The target is the endodeoxyribonuclease RusA, an enzyme that resolves Holliday junctions, and the binder is an antibody Fv with heavy and light variable domains.

Target sequence: MHFYIDMKLPSLNEYINACRSSRYGGATFKAGIEDNIIHFIHKACLNKTLKPMGETPCELVITFFERTKKRDVDNIQSSVKFILDALQKAGILKNDSRRYVKQIYSTVKDADENRVLVEFANVE

Starting design: VH: EVQLQQSGGELAKPGASVKMSCKSSGYSYTFDFIHWAKQAAGAGLEWIGYIRRFNGFTAYNAAFKGKATLAADKSSSTAYMAAAALTSEDSAVYYCARSEYDDYDYWGQGTTLTVSS VL: DVLMTQAPLTLPVSLGDQASISCRSSQALTDGDGEIYLEWYLQKPGQSPALLIYKGSNRASGVPDRFSGSGSGTDFTLKISRVEAEDLGVYYCFQFMHFPFTFGGGTKLEIK

Co-folded model of the target and the binder:
């Protein structure tokens, strides 16, 4: 089970800059990013390729496809937090505790387009 | 069996508001999408938006943002669409439709809105 | 917005004929995995729309096997191998790859 986020997710630095821009800048930025991710989650649900995990634990495998080499890996991978929060808000995960999410594996790869692949792996 | 029952037809004056309902029966509502669509007389279908009943999340076609408002009442298994500042161009049949991950989409019978002076 | 163009707008047929309905999108409806974000609906006279085909080619529950969907990318086709009287109505394609979701303009299937 998997889905794509067909956009460039923000770096840690972009989030920090939003937090500095105004009293509500960080919260507004976070909510906007999560809503965008939720729309991709909902598209996958509507196309019958993604369903709620319920009580079933999983491991997440997240691949960030980057069109340029300009961003540092740790700044890119900081968006894992937005992805997890969106998965909870959309009802795919009950929460992100170790009862339900056993591991998160993330990698960055060069690609022709910016997007993110999120895969759900079984836990035995 | 799953059924969607929509509220009865509406007759409204320009500038008024209307609220329509879409009541679901025969299943759990914890993970569905309730879509709304417009079909004006002699026209095709236009997607308005959807609401997730379990958390109230909404998505709108920008063409209907500010015109339509979607809401849900968890206790009654009912979704609502309100339309404000009505004009004759809002006269149409409005459908609700249910989607979930098991691909069983169900449509209500439609609610006819007539806006006339 | 993704423009969904159906052809023909009106399709007169005799019972037992094959019918073919085209839907073209202004943007691709296939993702990087080859998943197709296109559905076909039938709205019979005086009724609400009902799902016929999902994922471009999969028949919904209870849909006769005389209905088939095909296509990918921007070009999609609905075929009816032998038209029956209960097949009359307006056929809509619907895309949900791109926001906002959009319907085609409809194809009215009618008896000559």

The site covers the target's helical stretch from Asp35 to Asn47, the following loop through Pro52, a patch from Lys89 to Gly91, and nearby strand residues including His2 and Tyr4. Numbering is sequential along each chain. All structures and effects here are computed rather than measured, with each effect drawn from a comparison of modelled interfaces. The baseline is the best design so far.

Heavy E100T, in CDR-H3, is predicted to be favorable. Glu100 hydrogen-bonds to target Lys48 through its backbone, and threonine keeps that bond, while heavy Asp105 loses its salt bridge to the same lysine. These contacts do not explain the gain. E100T enters the baseline.

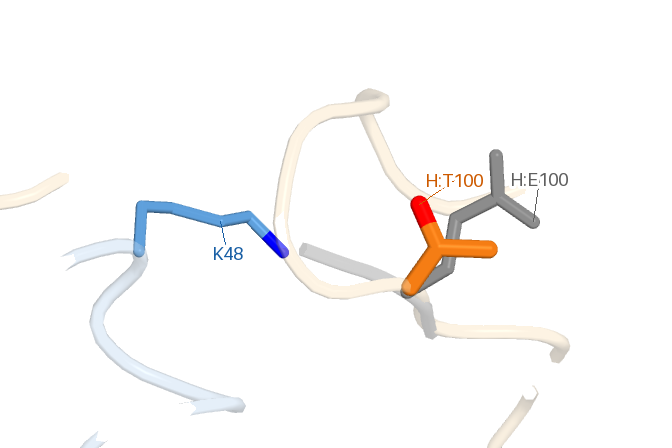
Heavy E100T beside target Lys48, with the old side chain gray, the new one orange and target residues blue. Throughout, dashed lines are the polar contacts of just the one model drawn; the text goes by what most predictions agree on, which may be fewer bonds.

Together, heavy F33G, Y50H and Y101S seem to hurt predicted binding badly. In the baseline, Phe33 lies against target His42, Cys45 and Leu46, Tyr50 packs against and hydrogen-bonds to His42, and Tyr101 covers Lys51 and Pro52. The new design has no reliable placement. Losing so much aromatic surface is a plausible cause, though no single substitution can be blamed.

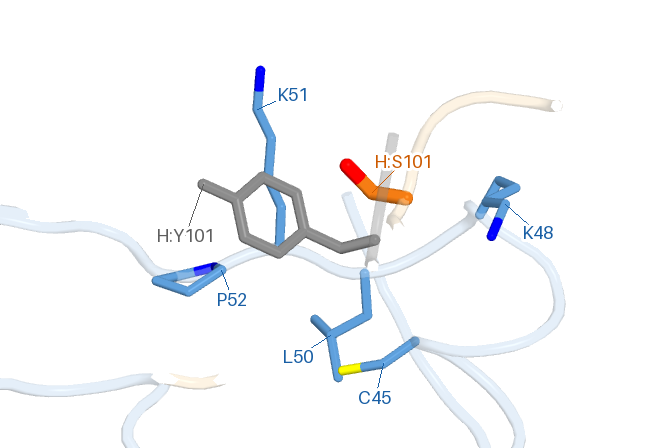
Heavy Y101S overlaid on the baseline pose, near target Cys45, Lys51 and Pro52.

Relative to the baseline, heavy S99D makes the Fv a much poorer predicted binder. Ser99 in CDR-H3 only grazes target Leu46, and with aspartate the model cannot settle on a complex. A larger, charged side chain may be hard to accommodate among these particular neighbors, but the contacts leave the cause open. Serine stays.

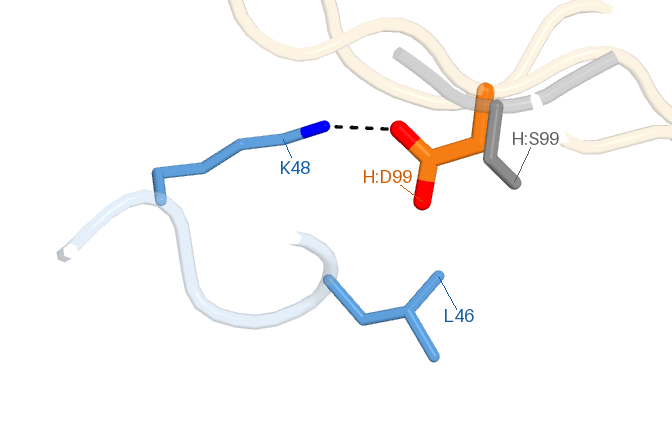
Heavy S99D with target Leu46 and Lys48.

Heavy Y50P and F57Y with light F99V come out strongly unfavorable in the prediction. Heavy Tyr50 and Phe57 both meet target His42, Phe57 also reaches Ile38, and light Phe99 rests on His39. No dependable pose remains. Proline cannot supply the tyrosine's hydrogen bond and may distort the backbone, and valine shortens the reach toward His39, but these effects are not separated.

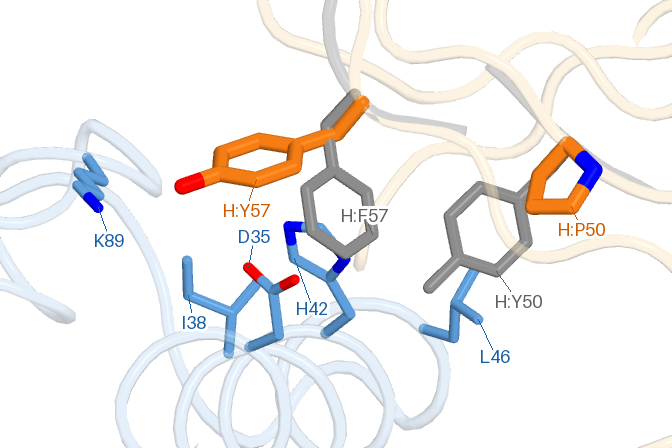
Heavy F57Y and Y50P overlaid on the baseline pose, near target Ile38, His42 and Leu46.

The heavy F54H substitution seems to weaken modelled binding. Phe54 in CDR-H2 lies over target Ala90 and Gly91, whereas histidine only brushes these residues and Lys89. A smaller, more polar ring probably covers this flat patch less well, and phenylalanine is retained.

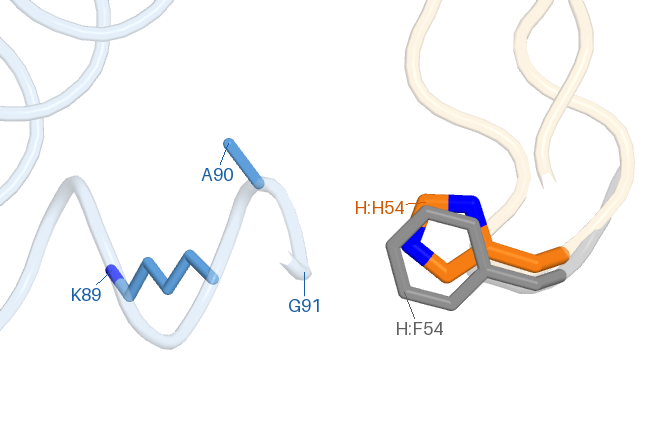
Heavy F54H with target Lys89, Ala90 and Gly91.

Against the baseline, heavy Y50K with light I36H and M97E gives a far weaker predicted binder. Heavy Tyr50 again gives up its ring and hydroxyl at target His42. Light Ile36 has only slight contact with Asn47, and light Met97 bonds to Lys43 through its backbone, so glutamate is not needed for that bond. The new complex is too uncertain to show which substitution matters.

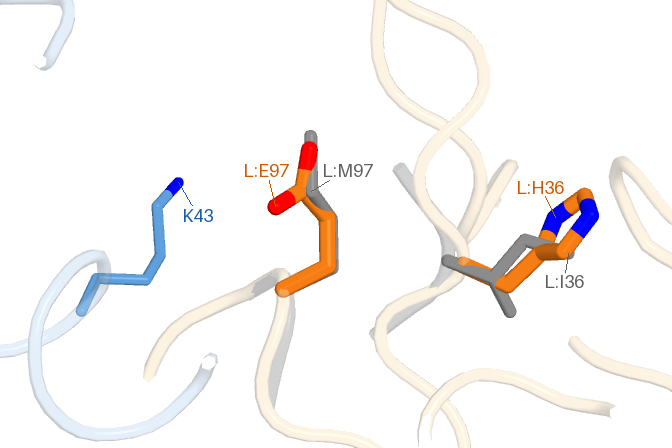
Light M97E and I36H overlaid on the baseline pose, near target Lys43.

For light Y37N, the computed effect is highly unfavorable. Tyr37 in CDR-L1 packs against target Lys43 and Asn47, and with asparagine the Fv finds no convincing position. A short amide likely cannot replace the broad ring face that lies along these side chains. Tyrosine stays.

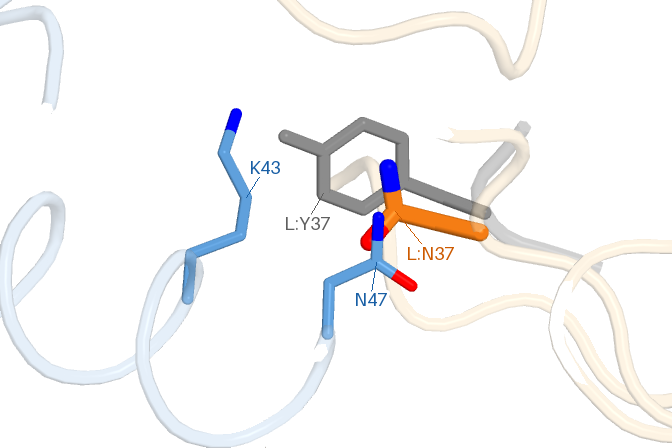
Light Y37N overlaid on the baseline pose, near target Lys43 and Asn47.

Light G32Y seems to do little to predicted binding. Gly32 in CDR-L1 makes no consistent contact, while tyrosine reaches target Tyr4 and Arg115. Extra packing at this edge of the site apparently brings no net benefit, and the substitution is not carried forward.

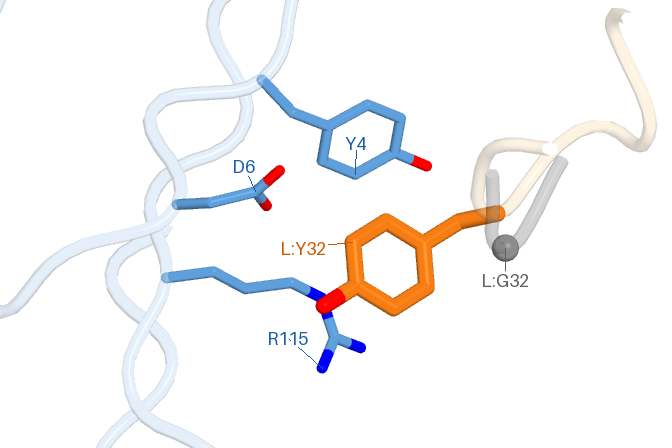
Light G32Y with target Tyr4, Asp6 and Arg115.

Relative to the baseline, heavy N55D and S99D with light F96L make the Fv a better predicted binder. Heavy Asp99 packs against target Leu46 and forms a salt bridge with Lys48, which Ser99 does not. Light Leu96 keeps the phenylalanine's contacts with Leu46 and Asn47. Heavy Asp55 gives up the asparagine's hydrogen bond to the Lys89 backbone, but heavy Arg52 picks one up and also packs on Ala90. Heavy Tyr50 now reaches Leu46, while heavy Phe33 leaves Cys45 and heavy Phe54 leaves Ala90 and Gly91.

Since S99D alone fares so poorly, its effect evidently depends on context. The smaller light Leu96 may make room for it around target Leu46, although no design tests that pair alone. All three substitutions join the baseline.

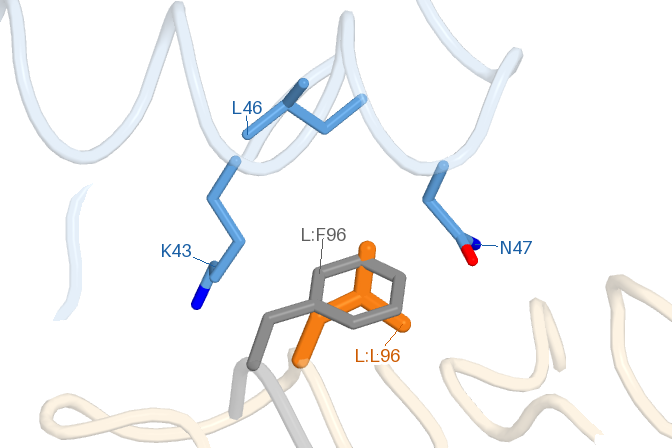
Light F96L with target Lys43, Leu46 and Asn47.

Heavy F57L with light E35N and L38T is predicted to be very unfavorable. Heavy Phe57 now spans target Asp35, Ile38, His39 and His42. Light Glu35 touches His2 and hydrogen-bonds to Thr49, and light Leu38 skims Asn47. Each replacement is smaller, so lost reach may explain the absence of a trustworthy pose, without singling out a position.

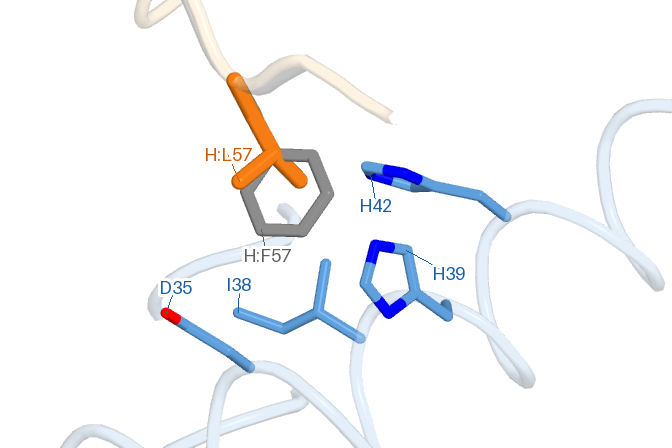
Heavy F57L overlaid on the baseline pose, near target Asp35, Ile38, His39 and His42.

Heavy F31Q and H35W with light Y37S appear to hurt modelled binding severely. In the baseline, heavy Phe31 meets target Gly91, heavy His35 meets Leu46, and light Tyr37 covers Lys43, Ala44 and Asn47. The new design's placement is unresolved. Tryptophan may crowd Leu46, and serine removes the same ring as Y37N, but their shares are unknown.

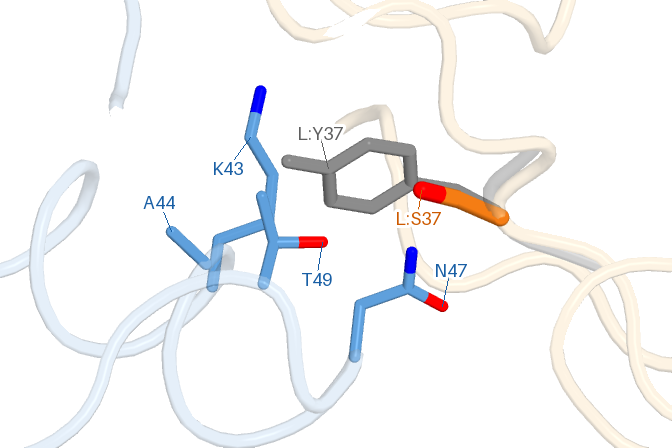
Light Y37S overlaid on the baseline pose, near target Lys43, Ala44 and Asn47.

Compared with the baseline, light Y37Q yields a much poorer predicted binder. Glutamine is longer than asparagine, yet it too leaves no credible complex in place of the tyrosine's packing on target Lys43, Ala44 and Asn47. This suggests that the position needs the ring's surface, and that a polar group is not enough.

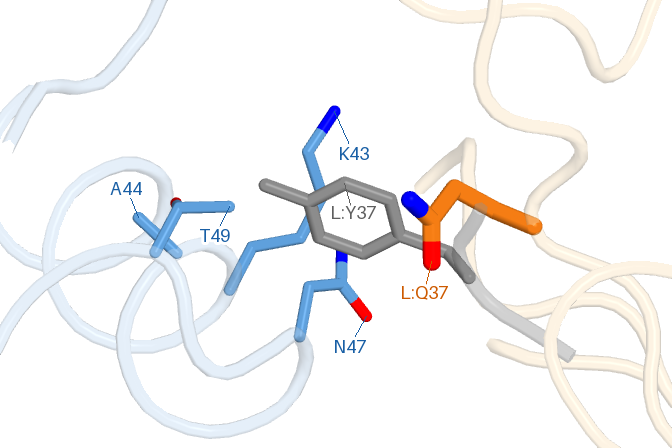
Light Y37Q with target Lys43, Ala44, Asn47 and Thr49.

The prediction for light L96R is sharply unfavorable. Leu96 in CDR-L3 sits against target Leu46 and Asn47, and arginine leaves the pose undetermined. Phenylalanine and leucine both fit here, so the likely problem is a long, charged side chain in a nonpolar space. Leucine is kept.

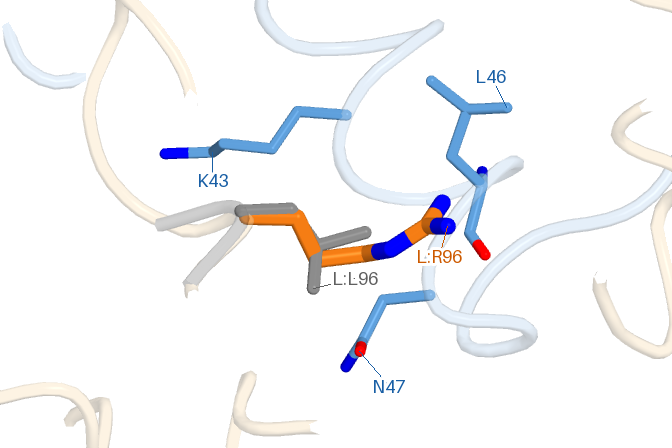
Light L96R overlaid on the baseline pose, near target Lys43, Leu46 and Asn47.

Heavy F57W with light D31T and F101Y seems to lower predicted binding. Heavy Trp57 keeps target Ile38, His39 and His42 but loses Asp35. Light Thr31 still packs on Tyr4 but drops the hydrogen bond to His2, which light Asp33 takes up while losing its own to Tyr4. Light Tyr101 stays on Leu46, and heavy Arg52 loses its bond to the Ala90 backbone. These scattered losses may add up, and the baseline stands.

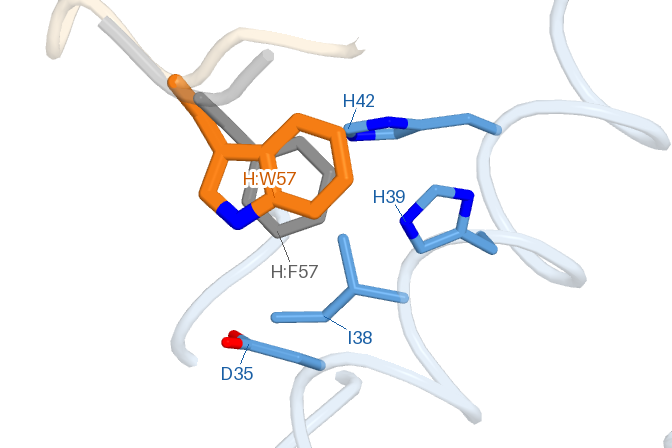
Heavy F57W with target Asp35, Ile38, His39 and His42.

Relative to the baseline, heavy R52Y makes the Fv a better predicted binder. In CDR-H2, tyrosine keeps the arginine's packing on target His42 and Ala90 and its hydrogen bond to the Ala90 backbone, while giving up the bonds to His42 and the Lys89 backbone. Heavy Phe33 regains Cys45, and heavy Phe54 returns to Ala90 and Gly91. Better seating of these neighboring rings may outweigh the lost bonds. R52Y is carried forward.

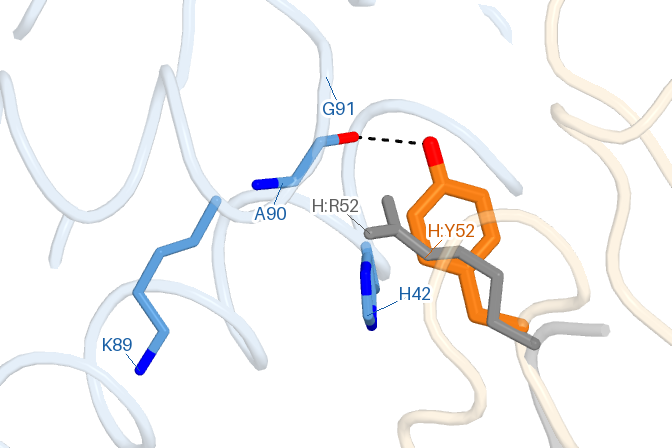
Heavy R52Y with target His42, Lys89, Ala90 and Gly91.

The best design overall carries heavy R52Y, N55D, S99D and E100T with light F96L. It is predicted to bind far better than the starting design, with a confidently modelled interface.

Final design: VH: EVQLQQSGGELAKPGASVKMSCKSSGYSYTFDFIHWAKQAAGAGLEWIGYIYRFDGFTAYNAAFKGKATLAADKSSSTAYMAAAALTSEDSAVYYCARDTYDDYDYWGQGTTLTVSS VL: DVLMTQAPLTLPVSLGDQASISCRSSQALTDGDGEIYLEWYLQKPGQSPALLIYKGSNRASGVPDRFSGSGSGTDFTLKISRVEAEDLGVYYCFQLMHFPFTFGGGTKLEIK

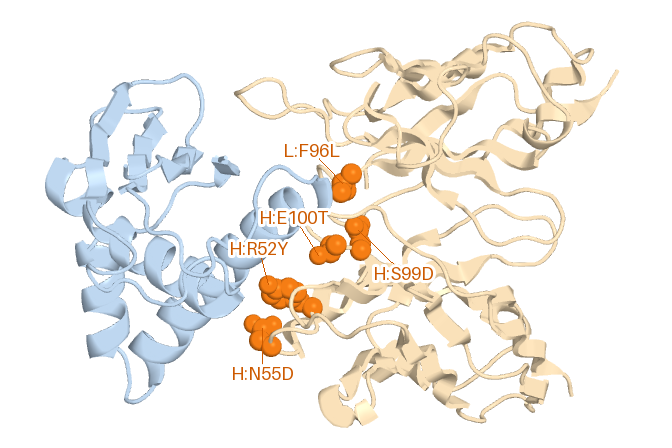
The final complex, with the target pale blue, the binder pale orange and side chains that differ from the start as orange spheres.

For this target, the predictions favor aromatic cover along the helix and a nonpolar enclosure around Leu46. Heavy Phe33, Tyr50, Tyr52 and Phe57 surround target His42, while heavy His35 and light Leu96 and Phe101 help enclose Leu46. Single substitutions give the clearest support to tyrosine at light 37 against target Lys43 and Asn47, a nonpolar residue at light 96, and tyrosine and phenylalanine at heavy 52 and 54 beside target Ala90. Evidence for the other rings comes only from contacts and combined substitutions. Near target Lys48, the predictions favor threonine at heavy 100, and aspartate at heavy 99 only in the company of heavy N55D and light F96L. They offer no reward for bulk at light 32, and they disfavor histidine at heavy 54, arginine at light 96, and smaller polar side chains in place of light Tyr37.